Editing a minibinder against a Nostoc peptidase C-terminal domain protein

The target is the peptidase C-terminal archaeal/bacterial domain-containing protein from Nostoc.

Target sequence: MNGQILQASLKNGDRTLPNNSYFHTYVFEGKAGQQITIEMDSQQIDPQLYLLLPSKERLITQNDDISPNNFNARLTVTLPENGVYYLLANTFEAGESGSYSLRAVVSHK

Starting binder sequence: MTEKEREALERILELLKAMLKIGGPGPIVIMPKKERTDSIVELLESIAKNFVSYYDEDGTLVFFFQASEEELKEIIEKIEKILQ

Nothing here comes from a binding experiment; every structure and outcome is a prediction.

Round 1. The edit P27A, in the binder's first strand, ranks far better than the starting design. Neither proline nor alanine does more than graze the target, but the neighbouring binder G26 gains a backbone hydrogen bond with target V27. Proline's ring restricts the backbone, so removing it probably lets this strand pair more comfortably with the target's. The edited design becomes the current lead.

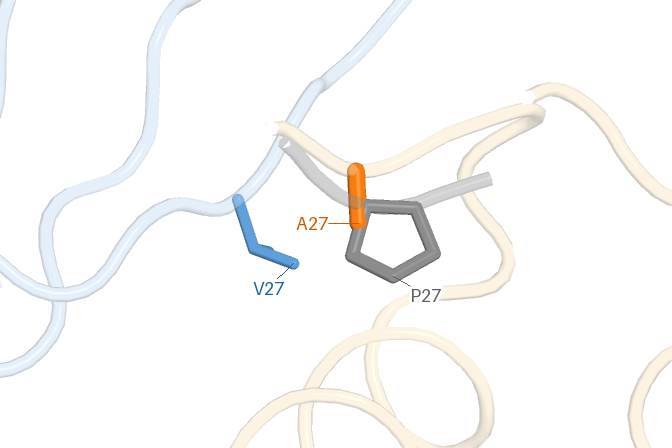
P27A beside target V27, with the old side chain in gray, the new one in orange and target residues in blue. Dashes in these pictures mark polar contacts in a single prediction; some don't hold up in repeat predictions, and the text doesn't count them.

Round 2. Together, R11I, I28M, I30T and D56A are predicted to bind far more weakly than the current lead. In the binder's first helix, isoleucine cannot keep the salt bridge from R11 to target E29. On the first strand, M28 reaches target F28 and V106, while the more polar T30 loses touch with F28. Binder position 56 stays peripheral. The lost charge pair and hydrophobic contact are both plausible causes, and all four edits are dropped.

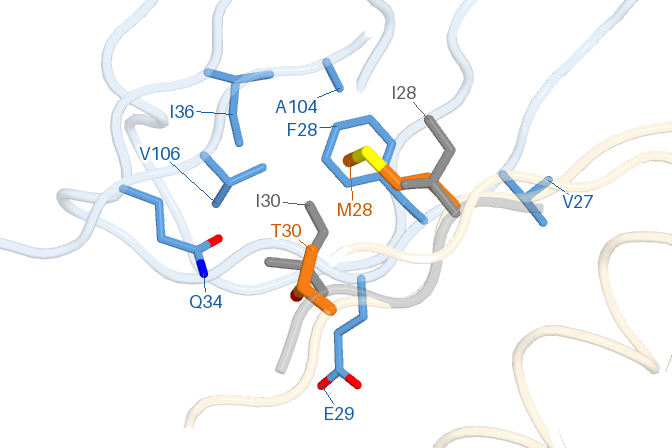
I28M and I30T with target V27, F28, E29 and V106.

Round 3. T60N, in the binder's third strand, is predicted to be harmful. Threonine brushes target V106, whereas asparagine finds no lasting partner. Elsewhere, contacts shift in both directions, including loss of the salt bridge between binder E35 and target K31. The small local change does not readily explain the result, and the current lead keeps its threonine.

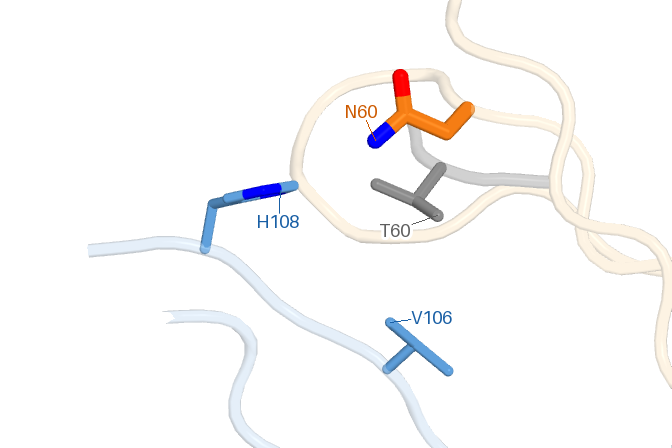
T60N near target V106 and H108.

Round 4. With Y54I in its second strand, the binder is far inferior by the score. Tyrosine hydrogen bonds to the backbone of target A104, while isoleucine rests against target G3 and Q4 and has no polar side-chain group to offer. The new contacts appear to be a poor substitute for tyrosine's reach and hydrogen bond, so Y54 stays.

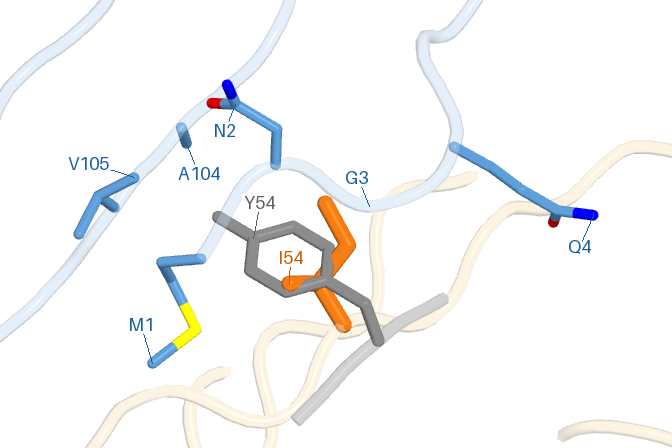
Y54I with target G3, Q4, A104 and V105.

Round 5. P25D, in the loop before the binder's first strand, is expected to enhance affinity. Proline lies against target H24 and Y26. Aspartate keeps the H24 contact and hydrogen bonds to the backbone of target T25, with which binder G26 now pairs too. Unlike proline, aspartate has a backbone NH to donate, which probably helps extend the strand pairing. The edit joins P27A in the current lead.

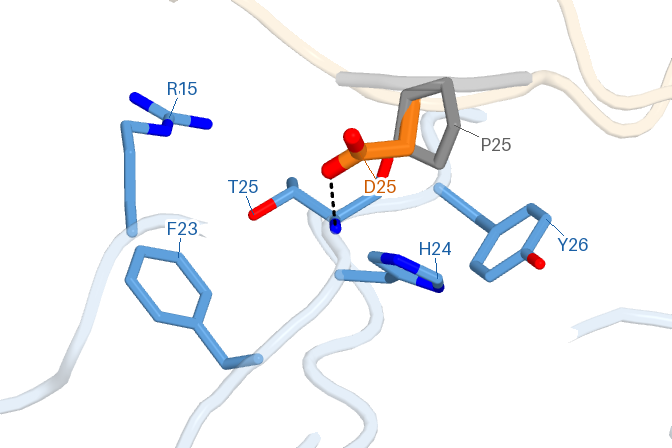
P25D among target R15, H24, T25 and Y26.

Round 6. The combination of V52A, T60N, F64I and F65M, in the binder's second and third strands, is superior by the score. The smaller A52 keeps target I5 and L6 but lets go of Q4. Likewise, I64 keeps target L6, Y26, L102 and R103 but not A104, while position 65 remains marginal. N60 now hydrogen bonds to the backbone of target V106, and binder V41 and E45 engage target M1. Since T60N alone was unfavorable, it may depend on its surroundings or simply be outweighed. No single edit can take the credit, and all four enter the current lead.

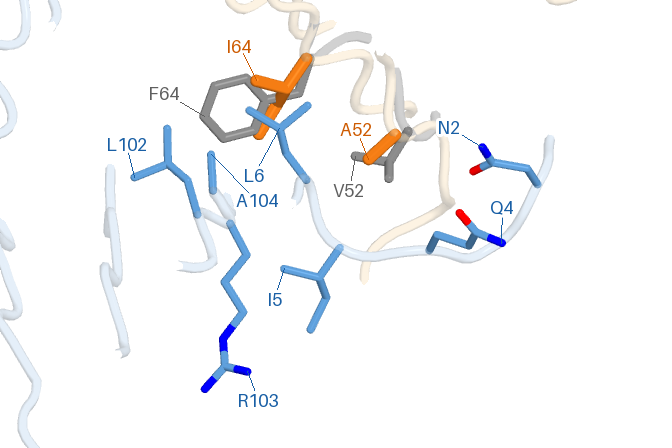
F64I and V52A with target Q4, I5, L6, L102, R103 and A104.

Round 7. E45L, in the binder's second helix, ranks about level with the current lead. Glutamate touches target M1 and hydrogen bonds to its backbone, whereas leucine only skims target N2. Meanwhile, binder E35 regains its salt bridge with target K31. Either the changes offset each other or this hold on the end of the target chain is worth little. The edit is not kept.

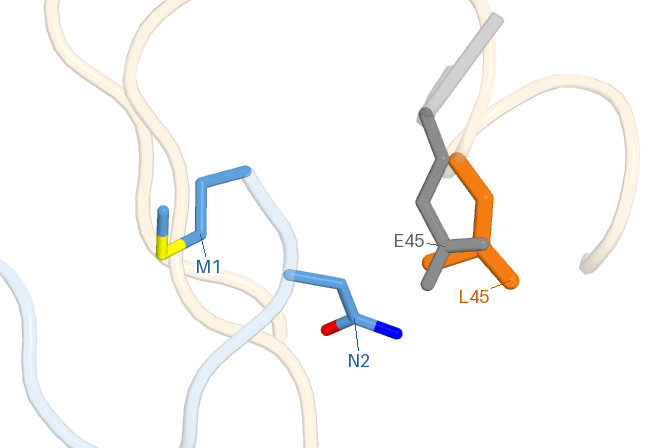
E45L beside target M1 and N2.

Round 8. In the same helix, E42R is predicted to be harmless, with no real gain. Both side chains make only glancing contact with target M1, so the reversed charge apparently has little to act on. The current lead is unchanged.

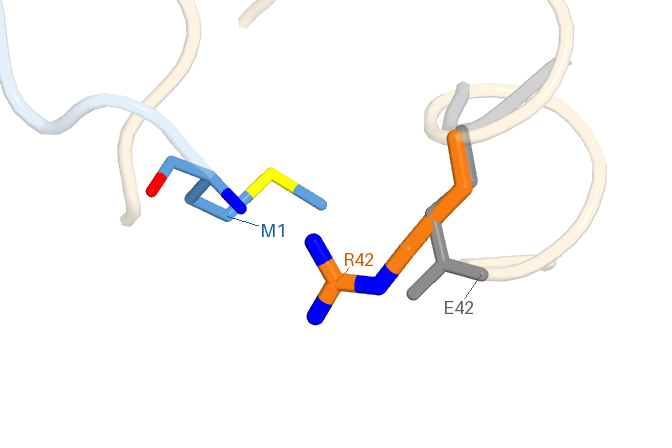
E42R near target M1.

Round 9. R11I, N50F, F51H and Q66D are jointly expected to reduce affinity. The salt bridge to target E29 disappears again, and F50 cannot reproduce asparagine's hydrogen bond to the backbone of target Q7. In the third strand, the shorter D66 loses glutamine's hydrogen bonds to target H24 and Y26. Binder H51 does keep a backbone bond to target N2. The lost polar links probably explain the decline, though their shares are unknown, and the set is discarded.

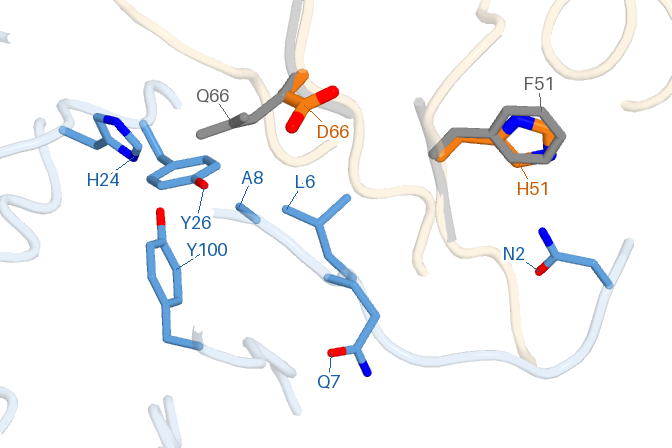
Q66D and F51H with target N2, L6, Q7, H24 and Y26.

Round 10. G24A, in the loop ahead of the binder's first strand, leaves predicted affinity about where it was. The added methyl group settles against target T25, which glycine hardly reaches, but binder I22 loses its backbone hydrogen bond to target R15. This looks like an even trade, and glycine stays.

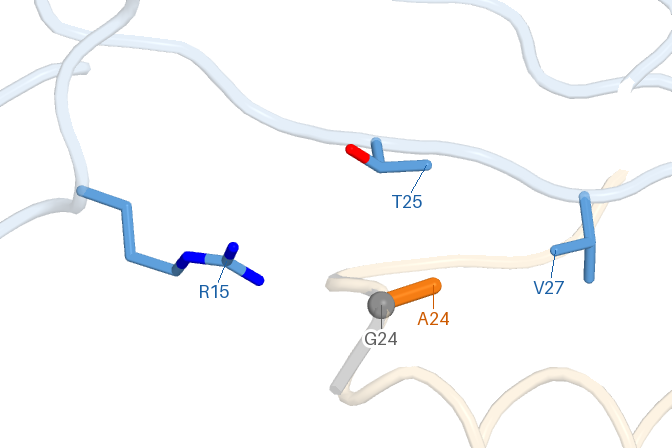
G24A with target R15, T25 and V27.

Round 11. E74K, in the binder's third helix, makes no real difference by the score. Neither glutamate nor lysine has a persistent contact with the target, which fits a position away from the interface. The edit is set aside.

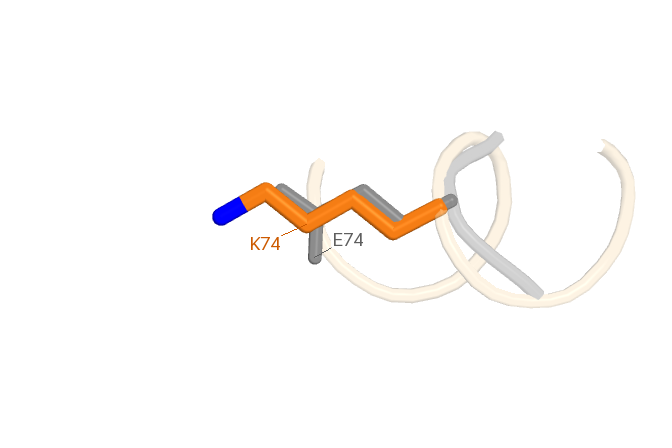
E74K, with no target residue close enough to be drawn.

Round 12. A design carrying R11Y, M19V, I28F and D38V ranks worse than the current lead. Binder F28 reaches beyond isoleucine's partners, target Y26 and F28, to target I38, L87, L102 and A104. However, Y11 touches target E29 without forming a salt bridge. V19 still meets target V27, and position 38 loses a faint contact with target M1. The aromatic ring at 28 could be crowding the site, or its benefit could be masked by the other edits. None is carried forward.

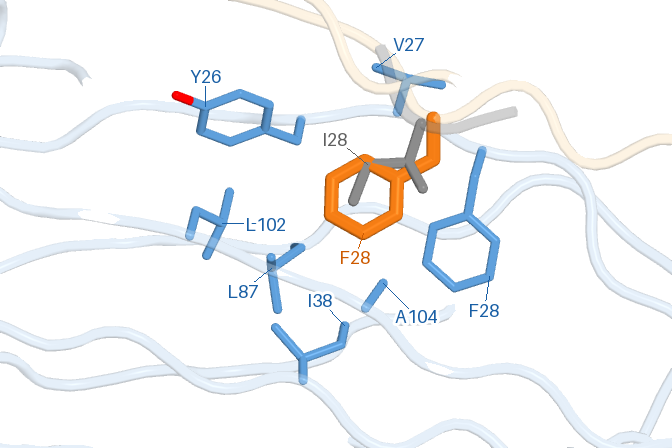
I28F among target Y26, F28, I38, L87, L102 and A104.

Round 13. D25L, I28V, A52E and N60Y together are expected to reduce affinity sharply. In the current lead, D25 forms a salt bridge with target R15. Leucine loses this and the side-chain hydrogen bond to target T25, though backbone pairing survives. The shorter V28 loses target Y26, E52 adds target Q4, and Y60 exchanges the bond to target V106 for contact with target H108. Binder G23 also releases target R15, so damage to the loop's polar network is a likely contributor, though it is not isolated here. The current lead stands.

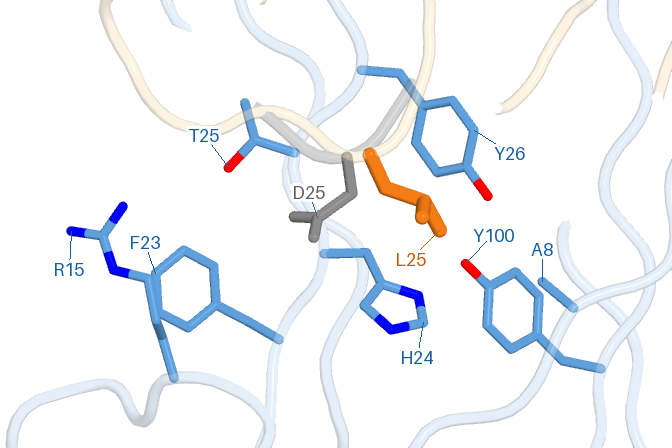
D25L with target R15, H24, T25 and Y26.

Round 14. With F51W in the second strand, the design is predicted to bind about as tightly as the current lead. Tryptophan leans on target N2 as phenylalanine does. Hydrogen bonds from binder positions 51 and 53 to N2 are lost, while binder E35 pairs with target K31. The larger ring seems to bring no net benefit and is not adopted.

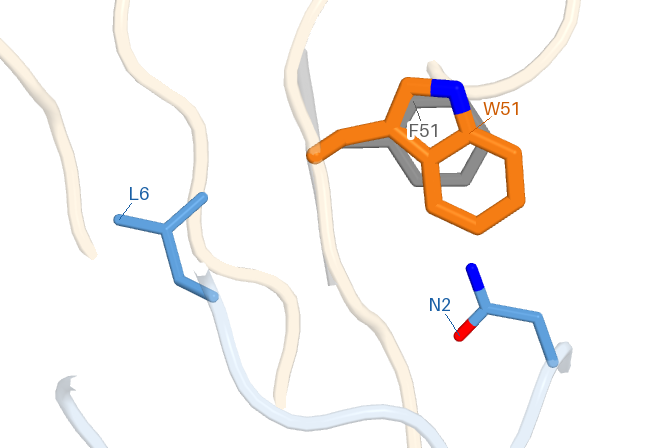
F51W beside target N2 and L6.

Round 15. M19L, in the binder's first helix, is predicted to be neither helpful nor harmful. Methionine and leucine both sit against target V27, suggesting that either medium-sized hydrophobic side chain can do the job. The current lead retains methionine.

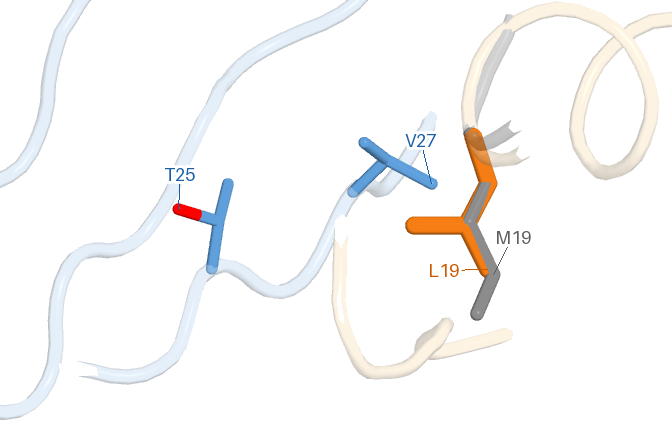
M19L near target T25 and V27.

Round 16. F51N ranks roughly equal to the current lead. Phenylalanine's ring contact with target N2 gives way to a hydrogen bond from asparagine, with some gains and losses elsewhere. Since both a large aromatic and a small polar residue are tolerated, binder position 51 appears undemanding. Phenylalanine remains.

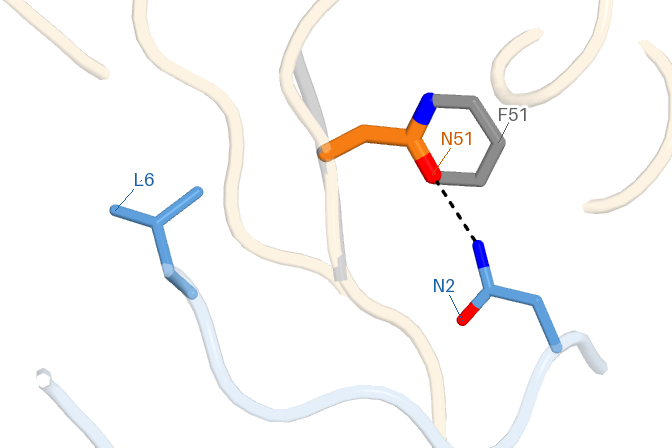
F51N beside target N2 and L6.

Round 17. The set A27W, E45Y, N50I and D56F is inferior by the score. Despite its bulk, W27 only grazes target Y26 and V27, as alanine does. Binder positions 45, 50 and 56 lose their hydrogen bonds to the backbones of target M1, Q7 and V106 respectively, and their new side chains find no stable partners. Because E45L gave up the M1 bond without a clear cost, the other changes are likelier causes. These edits are rejected.

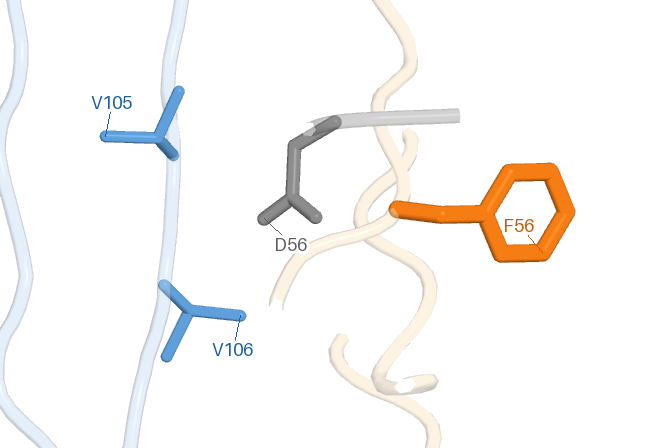
D56F with target V105 and V106.

Round 18. D56N, in the binder's second strand, is expected to leave affinity essentially unchanged. Asparagine gives up aspartate's contact with target V105 but preserves the hydrogen bond to the backbone of target V106. The negative charge therefore seems dispensable here. The edit is not taken up.

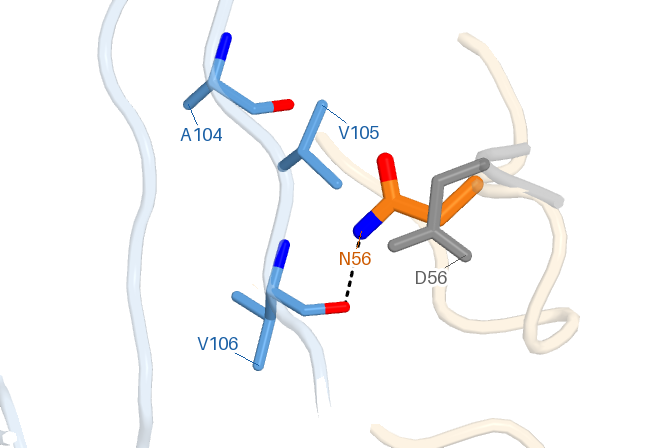
D56N with target A104, V105 and V106.

The best design overall is the one from round 6, carrying P25D, P27A, V52A, T60N, F64I and F65M. It ranks far better than the starting design, and its interface is predicted with confidence.

Final binder sequence: MTEKEREALERILELLKAMLKIGGDGAIVIMPKKERTDSIVELLESIAKNFASYYDEDGNLVFIMQASEEELKEIIEKIEKILQ

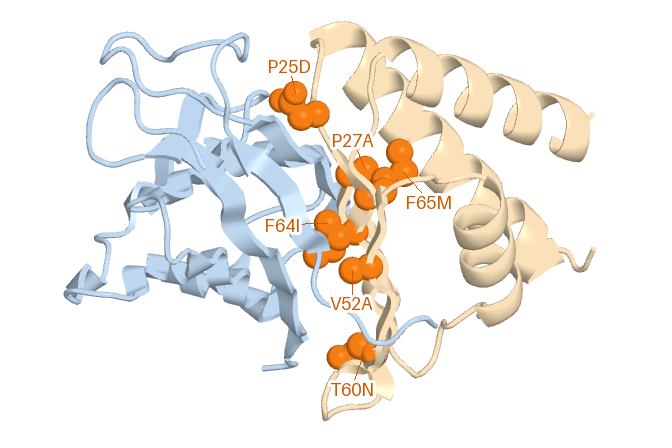
The whole final complex, with the target in pale blue, the binder in pale orange and the side chains that differ from the start as orange spheres.

Above all, the predictions favor a binder whose residues 25 to 28 pair, backbone to backbone, with the target strand at T25 and V27. Replacing either proline in this stretch is predicted to help as a single edit. Alanine suffices at 27, while aspartate suits 25, where it can reach both target R15 and the backbone of T25.

Around that pairing, the favored design places hydrophobic side chains on the target's strands. Binder L15 and M19 cover target V27, I28 meets target Y26 and F28, I30 meets target V106, and A52 and I64 lie against target L6. Among the polar contacts, binder Y54 has the clearest support, with its bond to the backbone of target A104. The predictions also lean toward arginine at 11, opposite target E29, and hydrogen-bonding side chains at 50, 56 and 66, though that evidence comes mainly from combined edits.

The changes to avoid, by these predictions, are prolines in the pairing segment and wholesale swaps of polar partners for hydrophobic ones, even when the new design adds contacts. Binder positions 19, 24, 42, 45, 51 and 74 tolerate the single edits tried, with no predicted gain.